# Antibody Fv variants against the enniatin synthetase carrier domain

The target is the carrier domain of enniatin synthetase from Fusarium oxysporum: APRTEVEKMLCEEFAAGLGVPVGITDNFFDLGGHSLMATKLAVRIGRRLDTAITVKDIFDYPVLFQLAKKLESSH

The starting Fv, numbered sequentially along each chain, is: VH: QVQLVQSGAEVKKPGASVKVSCKAFGYTFILGDMHWVRQAPGQGLEWVGWINPYIGVTRYAQKFQGRVTMTRDTSISTAYMELSRLRSDDTAVYYCARYEFTVEEYEISWGQGTMVTVSS VL: DIQMTQSPSSVSASVGDRVTIACQASQYIDDYLNWYQQRPGKAPQLLIYAADTLQSGVPSRFSGSGSGTDFTLTINSLQPEDFATYYCQQLYSSRFTFGGGTKLEIK

Modelled complex:
């Protein structure tokens, strides 16, 4: 279950993009993710968090709680 | 600008395997997905699969699942597609294509194609 | 896999004509659709991405529209270089599929 606002937002955005329920321990690629989707998600998440997030960030941290941790620590 | 150069034409017998290479020249090999698309003579385009060269994740069209393997060697910026248990209806030109997506840039670069002929 | 149905399979037209090509997805794909042009003996070239966005360098006589399941490519005032085969492709699922193609021939 999501434990932070960033984790909750990531689960929501990834679920919308992937079309399946997404939890904080899920891996983006295991759920059917690909680079076009990663590009669109980076834009949406970046706007929602008002921060710079890249496709490389999603590739480096494909498990959602790890991506959330990276984004939270960048503040 | 990315340039993709594929290995040369192949003639194979039914039941054999073929491995086609696609070497990338240019700015960036790693972040975009490398796709493989084939076209039988006089026919339409058929998507075979993709590999992400950065992390090695693959996806294949259902009809090729179990017969195709896509790999890469990042040290030489080269992607590979291997198709096994070849049949005559696998005769086609096989293209590699680099799909690069950004907010400001949407670019697809194609290799020159590799003719694979499967005949007895 | 998501099926992409193109129509017509071929069309004959004259220079200066307006041509519309349709593409229908078997399920919802939002705007995740590309259009490609392929000349004989050449690799395909991207014309339109995200259903309606022209690729850099593509003439403004090309346009795309649609979302969801029904998409169109329109070519206004055909030029001699436009006679080619056109393909749609969905990029919504992780298994990207092409339509069957539409051959545009000179009358």
């Amino acid at each position: 279950a999501p434990r932070t606002e960033v984790e909750k937002m990531l689960c929501e955005e990834f679920a919308a993009g992937l079309g399946v329920p997404v939890g904080i321990t899920d891996n983006f690629f295991d759920l059917g993710g690909h680079s076009l989707m990663a590009t669109k998600l980076a834009v949406r998440i970046g706007r929602r968090l008002d921060t710079a997030i890249t496709v490389k960030d999603i590739f480096d941290y494909p498990v959602l709680f790890q991506l959330a941790k990276k984004l939270e620590s960048s503040h | 600008q990315v340039q993709l150069v594929q290995s040369g034409a192949e003639v194979k017998k039914p039941g054999a395997s073929v491995k086609v290479s696609c070497k990338a020249f240019g700015y960036t090999f790693i972040l975009g997905d490398m796709h493989w698309v084939r076209q039988a003579p006089g026919q339409g385009l058929e998507w075979v699969g993709w590999i992400n060269p950065y992390i090695g994740v693959t996806r294949y069209a259902q009809k090729f699942q179990g017969r195709v393997t896509m790999t890469r060697d990042t040290s030489i910026s080269t992607a590979y597609m291997e198709l096994s248990r070849l049949r005559s209806d696998d005769t086609a030109v096989y293209y590699c294509a680099r799909y690069e997506f950004t907010v400001e840039e949407y670019e697809i670069s194609w290799g020159q194609g590799t003719m694979v002929t499967v005949s007895s | 896999d998501i099926q992409m149905t193109q129509s017509p399979s071929s069309v004959s037209a004259s220079v200066g004509d307006r041509v519309t090509i349709a593409c229908q997805a078997s399920q919802y794909i939002d705007d995740y659709l590309n259009w490609y042009q392929q000349r004989p003996g050449k690799a395909p070239q991207l014309l339109i991405y995200a259903a309606d966005t022209l690729q850099s360098g593509v003439p403004s006589r090309f346009s795309g529209s649609g979302s969801g399941t029904d998409f169109t490519l329109t070519i206004n005032s055909l030029q001699p270089e436009d006679f080619a085969t056109y393909y749609c492709q969905q990029l919504y699922s992780s298994r990207f599929t092409f339509g069957g193609g539409t051959k545009l021939e000179i009358k």

All complexes here are computed models, and the binding outcomes drawn from them are predictions, not measurements.

## Round 1: light Tyr92Arg

What does light Tyr92Arg do in CDR-L3?

It is predicted to strengthen binding, and this variant becomes the working design. The tyrosine's backbone hydrogen-bonds to target His34, whereas arginine reaches the backbone of target Gly17. Its long hydrogen-bond donor side chain probably suits a carbonyl there.

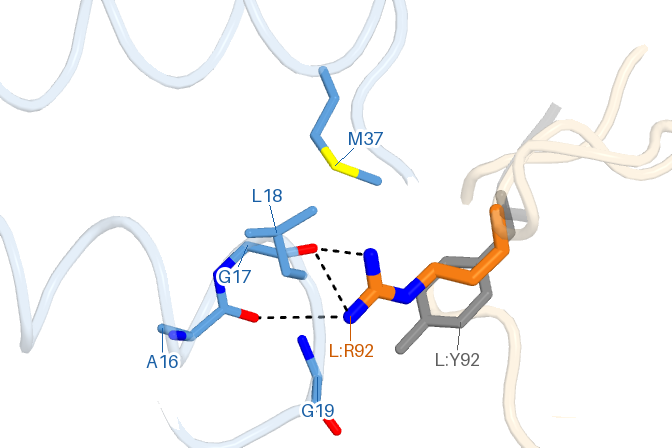
Light Tyr92Arg, with the old side chain gray, the new one orange, and target residues including Gly17 and Met37 blue. Each close-up shows one of several predicted models, with close polar atoms joined by dashes; the text follows the consensus of the predictions, so the two can differ.

## Round 2: heavy Tyr54Glu

How does heavy Tyr54Glu fare in CDR-H2?

The variant is predicted to bind far more weakly and is dropped. Tyrosine lies against target Lys56, Phe59 and Asp60, hydrogen-bonding to both charged residues. The variant cannot be placed reliably, plausibly because glutamate removes the ring and brings negative charge near Asp60.

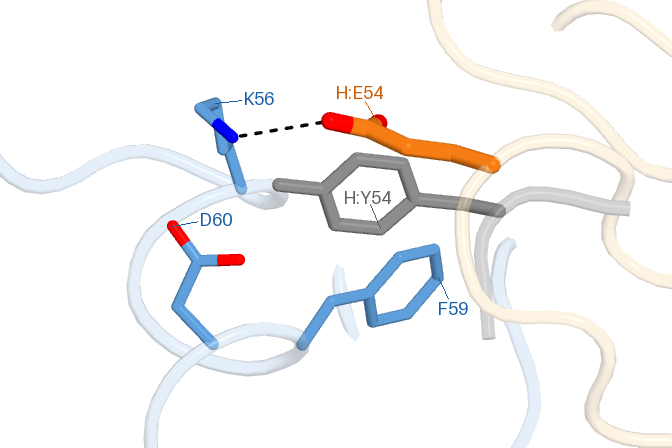
Heavy Tyr54Glu beside target Lys56, Phe59 and Asp60.

## Round 3: heavy Ile55Leu, Phe101Asp and Val103Tyr

What follows from combining heavy Ile55Leu, Phe101Asp and Val103Tyr?

The set is predicted to weaken binding greatly and is discarded. Beforehand, heavy Ile55 meets target Phe29, heavy Phe101 contacts target Ser35, Leu36 and Thr39, and heavy Val103 grazes target Thr39 and Val43. The new arrangement is uncertain. Charge beside Leu36 could be costly, but no change is isolated.

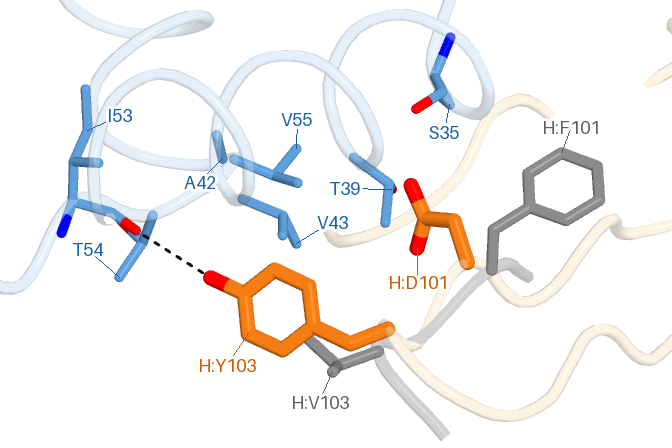
Heavy Phe101Asp and Val103Tyr near target Ser35, Thr39 and Val43.

## Round 4: heavy Gly32Ala

What is the effect of heavy Gly32Ala in CDR-H1?

The Fv is predicted to bind more tightly, so alanine stays. Neither residue touches the target consistently, leaving the gain unexplained by contacts. Alanine may steady the loop by restricting its backbone.

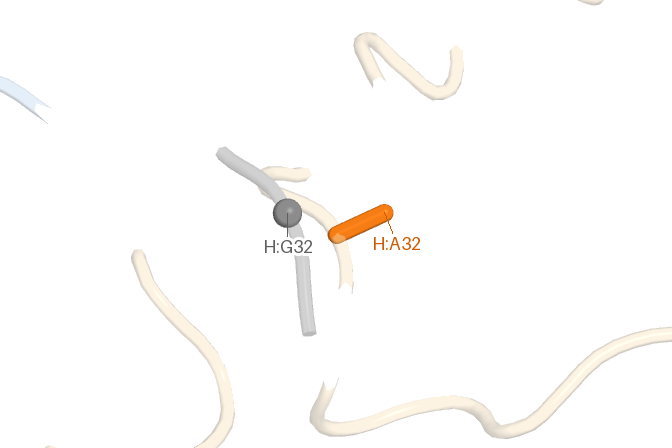
Heavy Gly32Ala, with no target residue near enough to draw.

## Round 5: heavy Val103Pro

How does heavy Val103Pro in CDR-H3 compare with the working design?

It is predicted to weaken binding, and valine remains. Valine rests against target Val43, while proline only brushes Thr39 and Val43. Heavy Tyr106 also loses contact with target Leu36, suggesting that proline reshapes the loop.

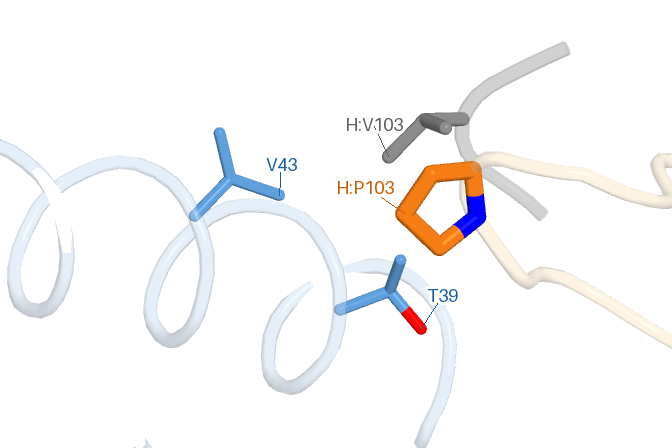
Heavy Val103Pro with target Thr39 and Val43.

## Round 6: heavy Met34Ile and Tyr106Thr, light Tyr32Trp

What happens when heavy Met34Ile and Tyr106Thr accompany light Tyr32Trp?

Together they are predicted to strengthen binding, and all are carried forward. In CDR-L1, tryptophan keeps tyrosine's contacts with target Leu36 and Lys40 and adds His34 and Met37. Heavy position 106 gives up its contact with target Leu36, and heavy position 34 has no lasting contact either way. The broader ring may be responsible, though it is not tested alone.

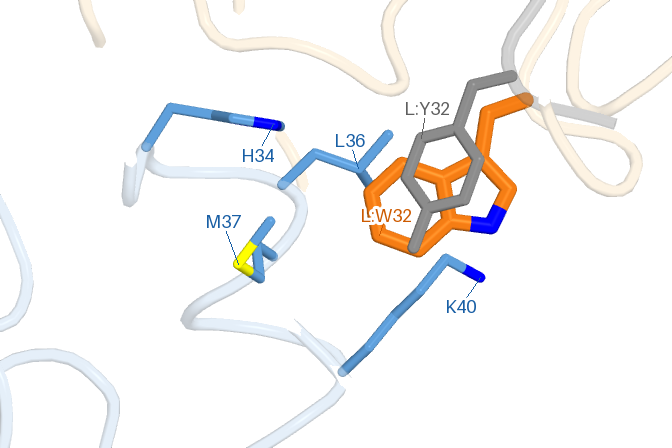
Light Tyr32Trp among target His34, Leu36, Met37 and Lys40.

## Round 7: light Arg92Asn

Where does light Arg92Asn lead?

This Fv is predicted to bind much more weakly, so arginine is retained. In the working design, arginine bonds to the target Gly17 backbone, and its own backbone now bonds to target His34. The variant has no dependable placement. Asparagine is probably too short to reach Gly17, but tyrosine also lacks that bond, so side-chain size may matter too.

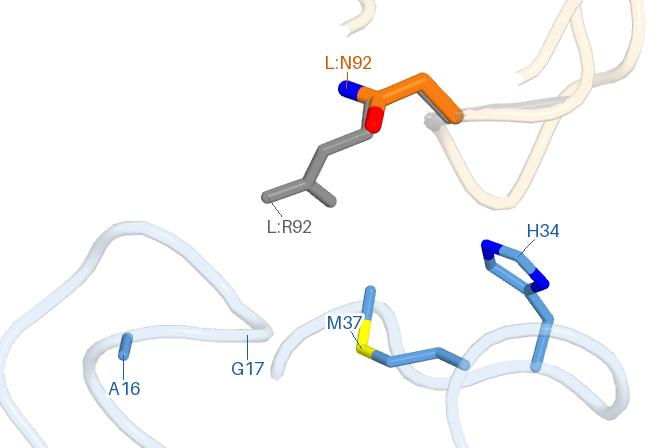
Light Arg92Asn laid onto the earlier design's pose, near target Gly17 and His34.

## Round 8: heavy Phe101Ser and Thr102Leu, light Trp32Glu

What comes of heavy Phe101Ser and Thr102Leu with light Trp32Glu?

They are predicted to weaken binding sharply, and none is kept. Glutamate trades tryptophan's broad packing for a salt bridge to target Lys40. Serine meets target Thr39 instead of Ser35 and Leu36, and leucine loses threonine's faint touch on Thr39.

Elsewhere, heavy Leu31 and Asp33 gain contacts, but heavy Val103, light Leu91 and light Arg92 lose theirs with target Val43, Leu36 and Gly17, respectively. The gains apparently cannot offset these combined losses.

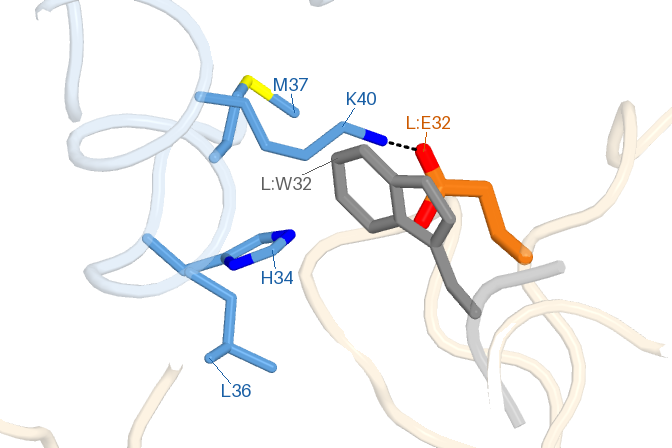
Light Trp32Glu with target His34, Leu36, Met37 and Lys40.

## Round 9: heavy Ile55Leu, light Ser93Thr and Ser94Thr

How do heavy Ile55Leu and light Ser93Thr and Ser94Thr act together?

The variant is predicted to bind far more weakly and is set aside. Heavy Ile55 nestles against target Phe29 and Phe59, while light Ser94 presses on target His34 and light Ser93 skims it. No trustworthy arrangement emerges afterward. Altered branching might crowd either site.

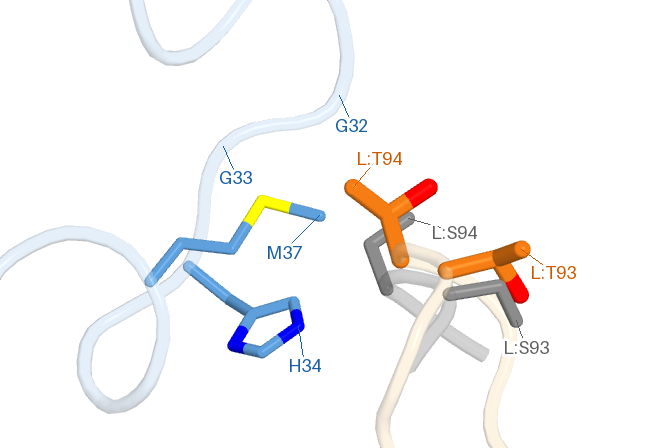
Light Ser93Thr and Ser94Thr near target Gly32, Gly33 and His34.

## Round 10: heavy Ile55Leu and Arg59Leu, light Leu91Ile

What about heavy Ile55Leu and Arg59Leu with light Leu91Ile?

This combination is predicted to weaken binding greatly, and the working design stands. Before the changes, heavy Ile55 touches target Phe29 and Phe59, heavy Arg59 hydrogen-bonds to the Phe29 backbone, and light Leu91 contacts target His34 and Leu36. A leucine side chain cannot supply arginine's bond, but the new geometry is unresolved and each change's share is unknown.

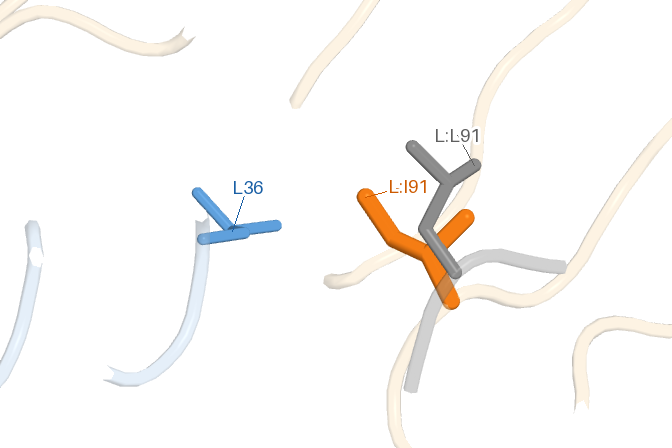
Light Leu91Ile beside target Leu36.

## Round 11: light Arg92Pro

How does the Fv respond to light Arg92Pro?

It is predicted to bind much more weakly, so proline is rejected. Arginine hydrogen-bonds to target Gly17 and His34, whereas the variant cannot be positioned with confidence. Proline has no hydrogen-bond donor and may also distort CDR-L3.

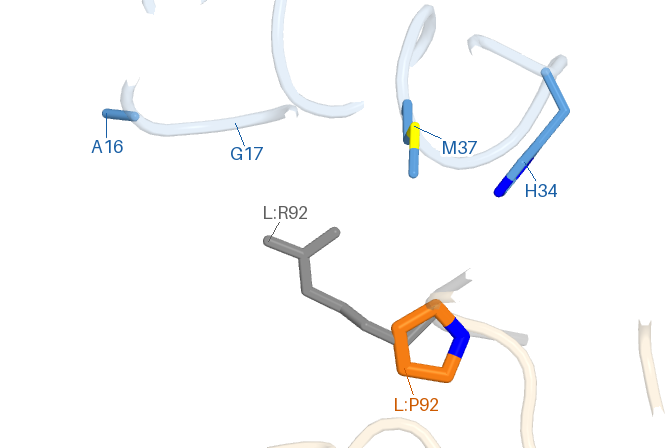
Light Arg92Pro near target Gly17, His34 and Met37.

## Round 12: light Leu91Ile

What does light Leu91Ile do alone?

It is predicted to weaken binding, and leucine stays. Both residues lean on target Leu36 and bond through their backbone to target His34, so the contacts do not explain the difference. Branching nearer the backbone may fit less comfortably.

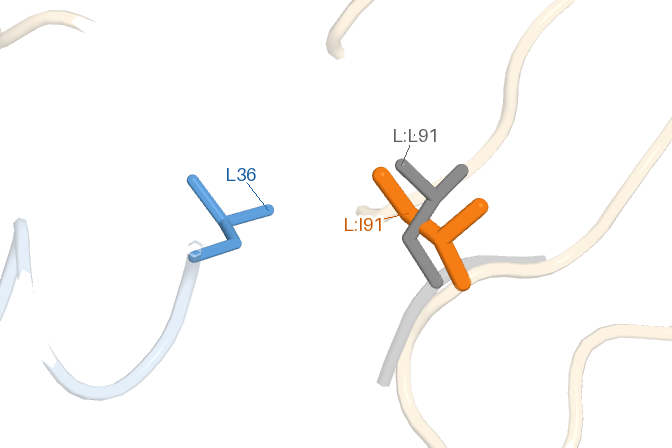
Light Leu91Ile and target Leu36.

## Round 13: heavy Ile55Leu, light Arg92Val and Phe96His

What results from heavy Ile55Leu plus light Arg92Val and Phe96His?

The Fv is predicted to bind far more weakly, and the changes are dropped. They alter heavy Ile55 at target Phe29 and Phe59, light Arg92 at target Gly17 and His34, and light Phe96 against that histidine. The new contacts cannot be read reliably. Every variant with heavy Ile55Leu fares poorly, which casts suspicion on it without isolating it.

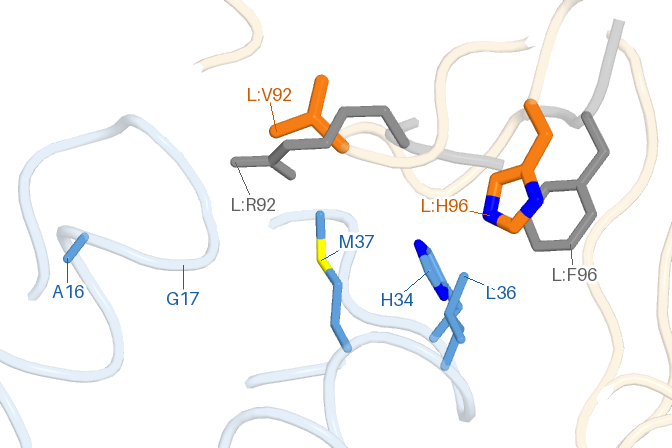
Light Arg92Val and Phe96His with target Gly17, His34 and Leu36.

## Round 14: heavy Tyr54Phe

How does heavy Tyr54Phe turn out?

The change is predicted to weaken binding, so tyrosine remains. Phenylalanine preserves the packing against target Lys56, Phe59 and Asp60 but loses the hydrogen bond to Asp60. Alongside the larger loss with glutamate, this suggests that ring and hydroxyl both contribute.

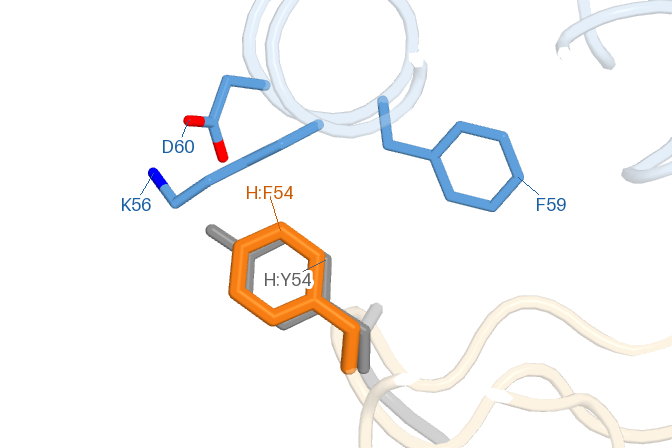
Heavy Tyr54Phe beside target Lys56, Phe59 and Asp60.

## Round 15: heavy Asp33Ile

What does heavy Asp33Ile do in CDR-H1?

It is predicted to weaken binding severely and is not adopted. Aspartate hydrogen-bonds to target Ser35, while the variant's placement is uncertain. Isoleucine would probably leave that serine without a polar partner.

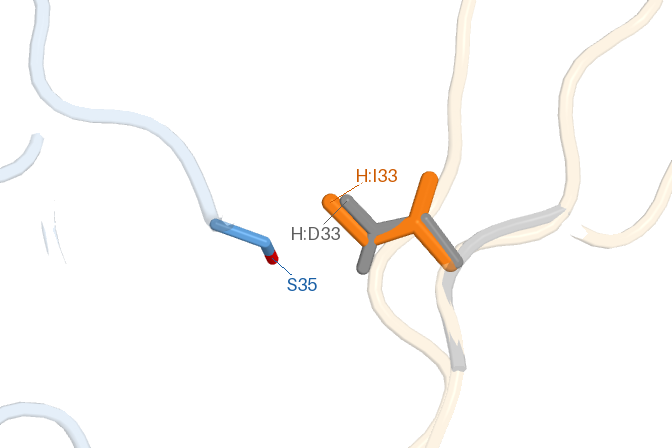
Heavy Asp33Ile laid onto the earlier design's pose, beside target Ser35.

## Round 16: heavy Asn52Ile

How does heavy Asn52Ile fare in CDR-H2?

The variant is predicted to bind more tightly and becomes the working design. Asparagine scarcely reaches target Ser35 and Phe59, whereas isoleucine settles against target Phe29 and Phe59. A nonpolar side chain likely suits this aromatic patch better.

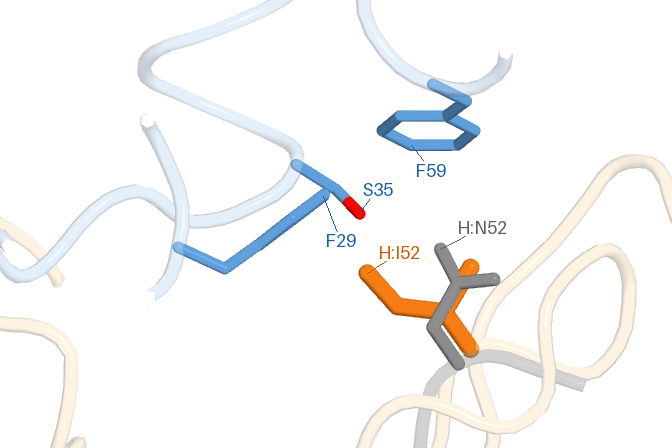
Heavy Asn52Ile among target Phe29, Ser35 and Phe59.

## The resulting design

The best design overall carries heavy Gly32Ala, Met34Ile, Asn52Ile and Tyr106Thr with light Tyr32Trp and Tyr92Arg. It is predicted to bind far more tightly than the start, through a confidently modeled interface.

Its sequence is: VH: QVQLVQSGAEVKKPGASVKVSCKAFGYTFILADIHWVRQAPGQGLEWVGWIIPYIGVTRYAQKFQGRVTMTRDTSISTAYMELSRLRSDDTAVYYCARYEFTVEETEISWGQGTMVTVSS VL: DIQMTQSPSSVSASVGDRVTIACQASQYIDDWLNWYQQRPGKAPQLLIYAADTLQSGVPSRFSGSGSGTDFTLTINSLQPEDFATYYCQQLRSSRFTFGGGTKLEIK

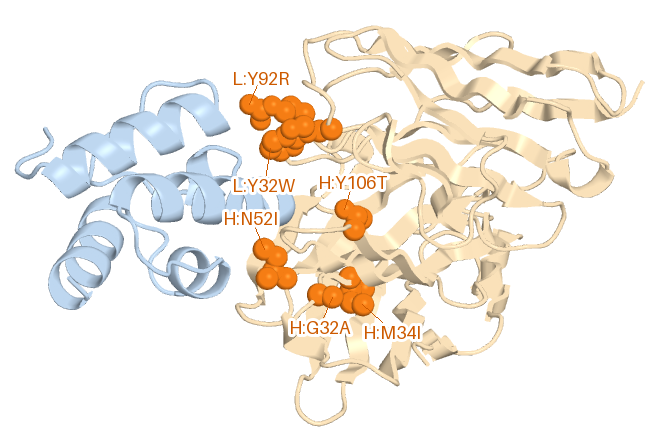
The whole final complex, with the target pale blue, the binder pale orange and side chains that differ from the start as orange spheres.

## What this target wants from a binder

Around target Phe29 and Phe59, the predictions favor nonpolar side chains at heavy Ile52, Ile55 and Val57. They favor aromatic ones along the target stretch from His34 to Lys40: heavy Trp50 and Phe101, and light Trp32 and Phe96. Light Leu91 at target Leu36, small light Ser94 at target His34 and heavy Val103 at target Val43 complete the packing.

The favored hydrogen bonds link heavy Asp33 to target Ser35, heavy Tyr54 to target Lys56 and Asp60, and heavy Arg59 and light Arg92 to the target backbone at Phe29 and Gly17, respectively.

The predictions disfavor replacing interface aromatics with acids, removing those hydrogen-bonding groups, and placing proline at heavy 103 or light 92. Even exchanging leucine and isoleucine is predicted to weaken binding at light 91, and possibly at heavy 55.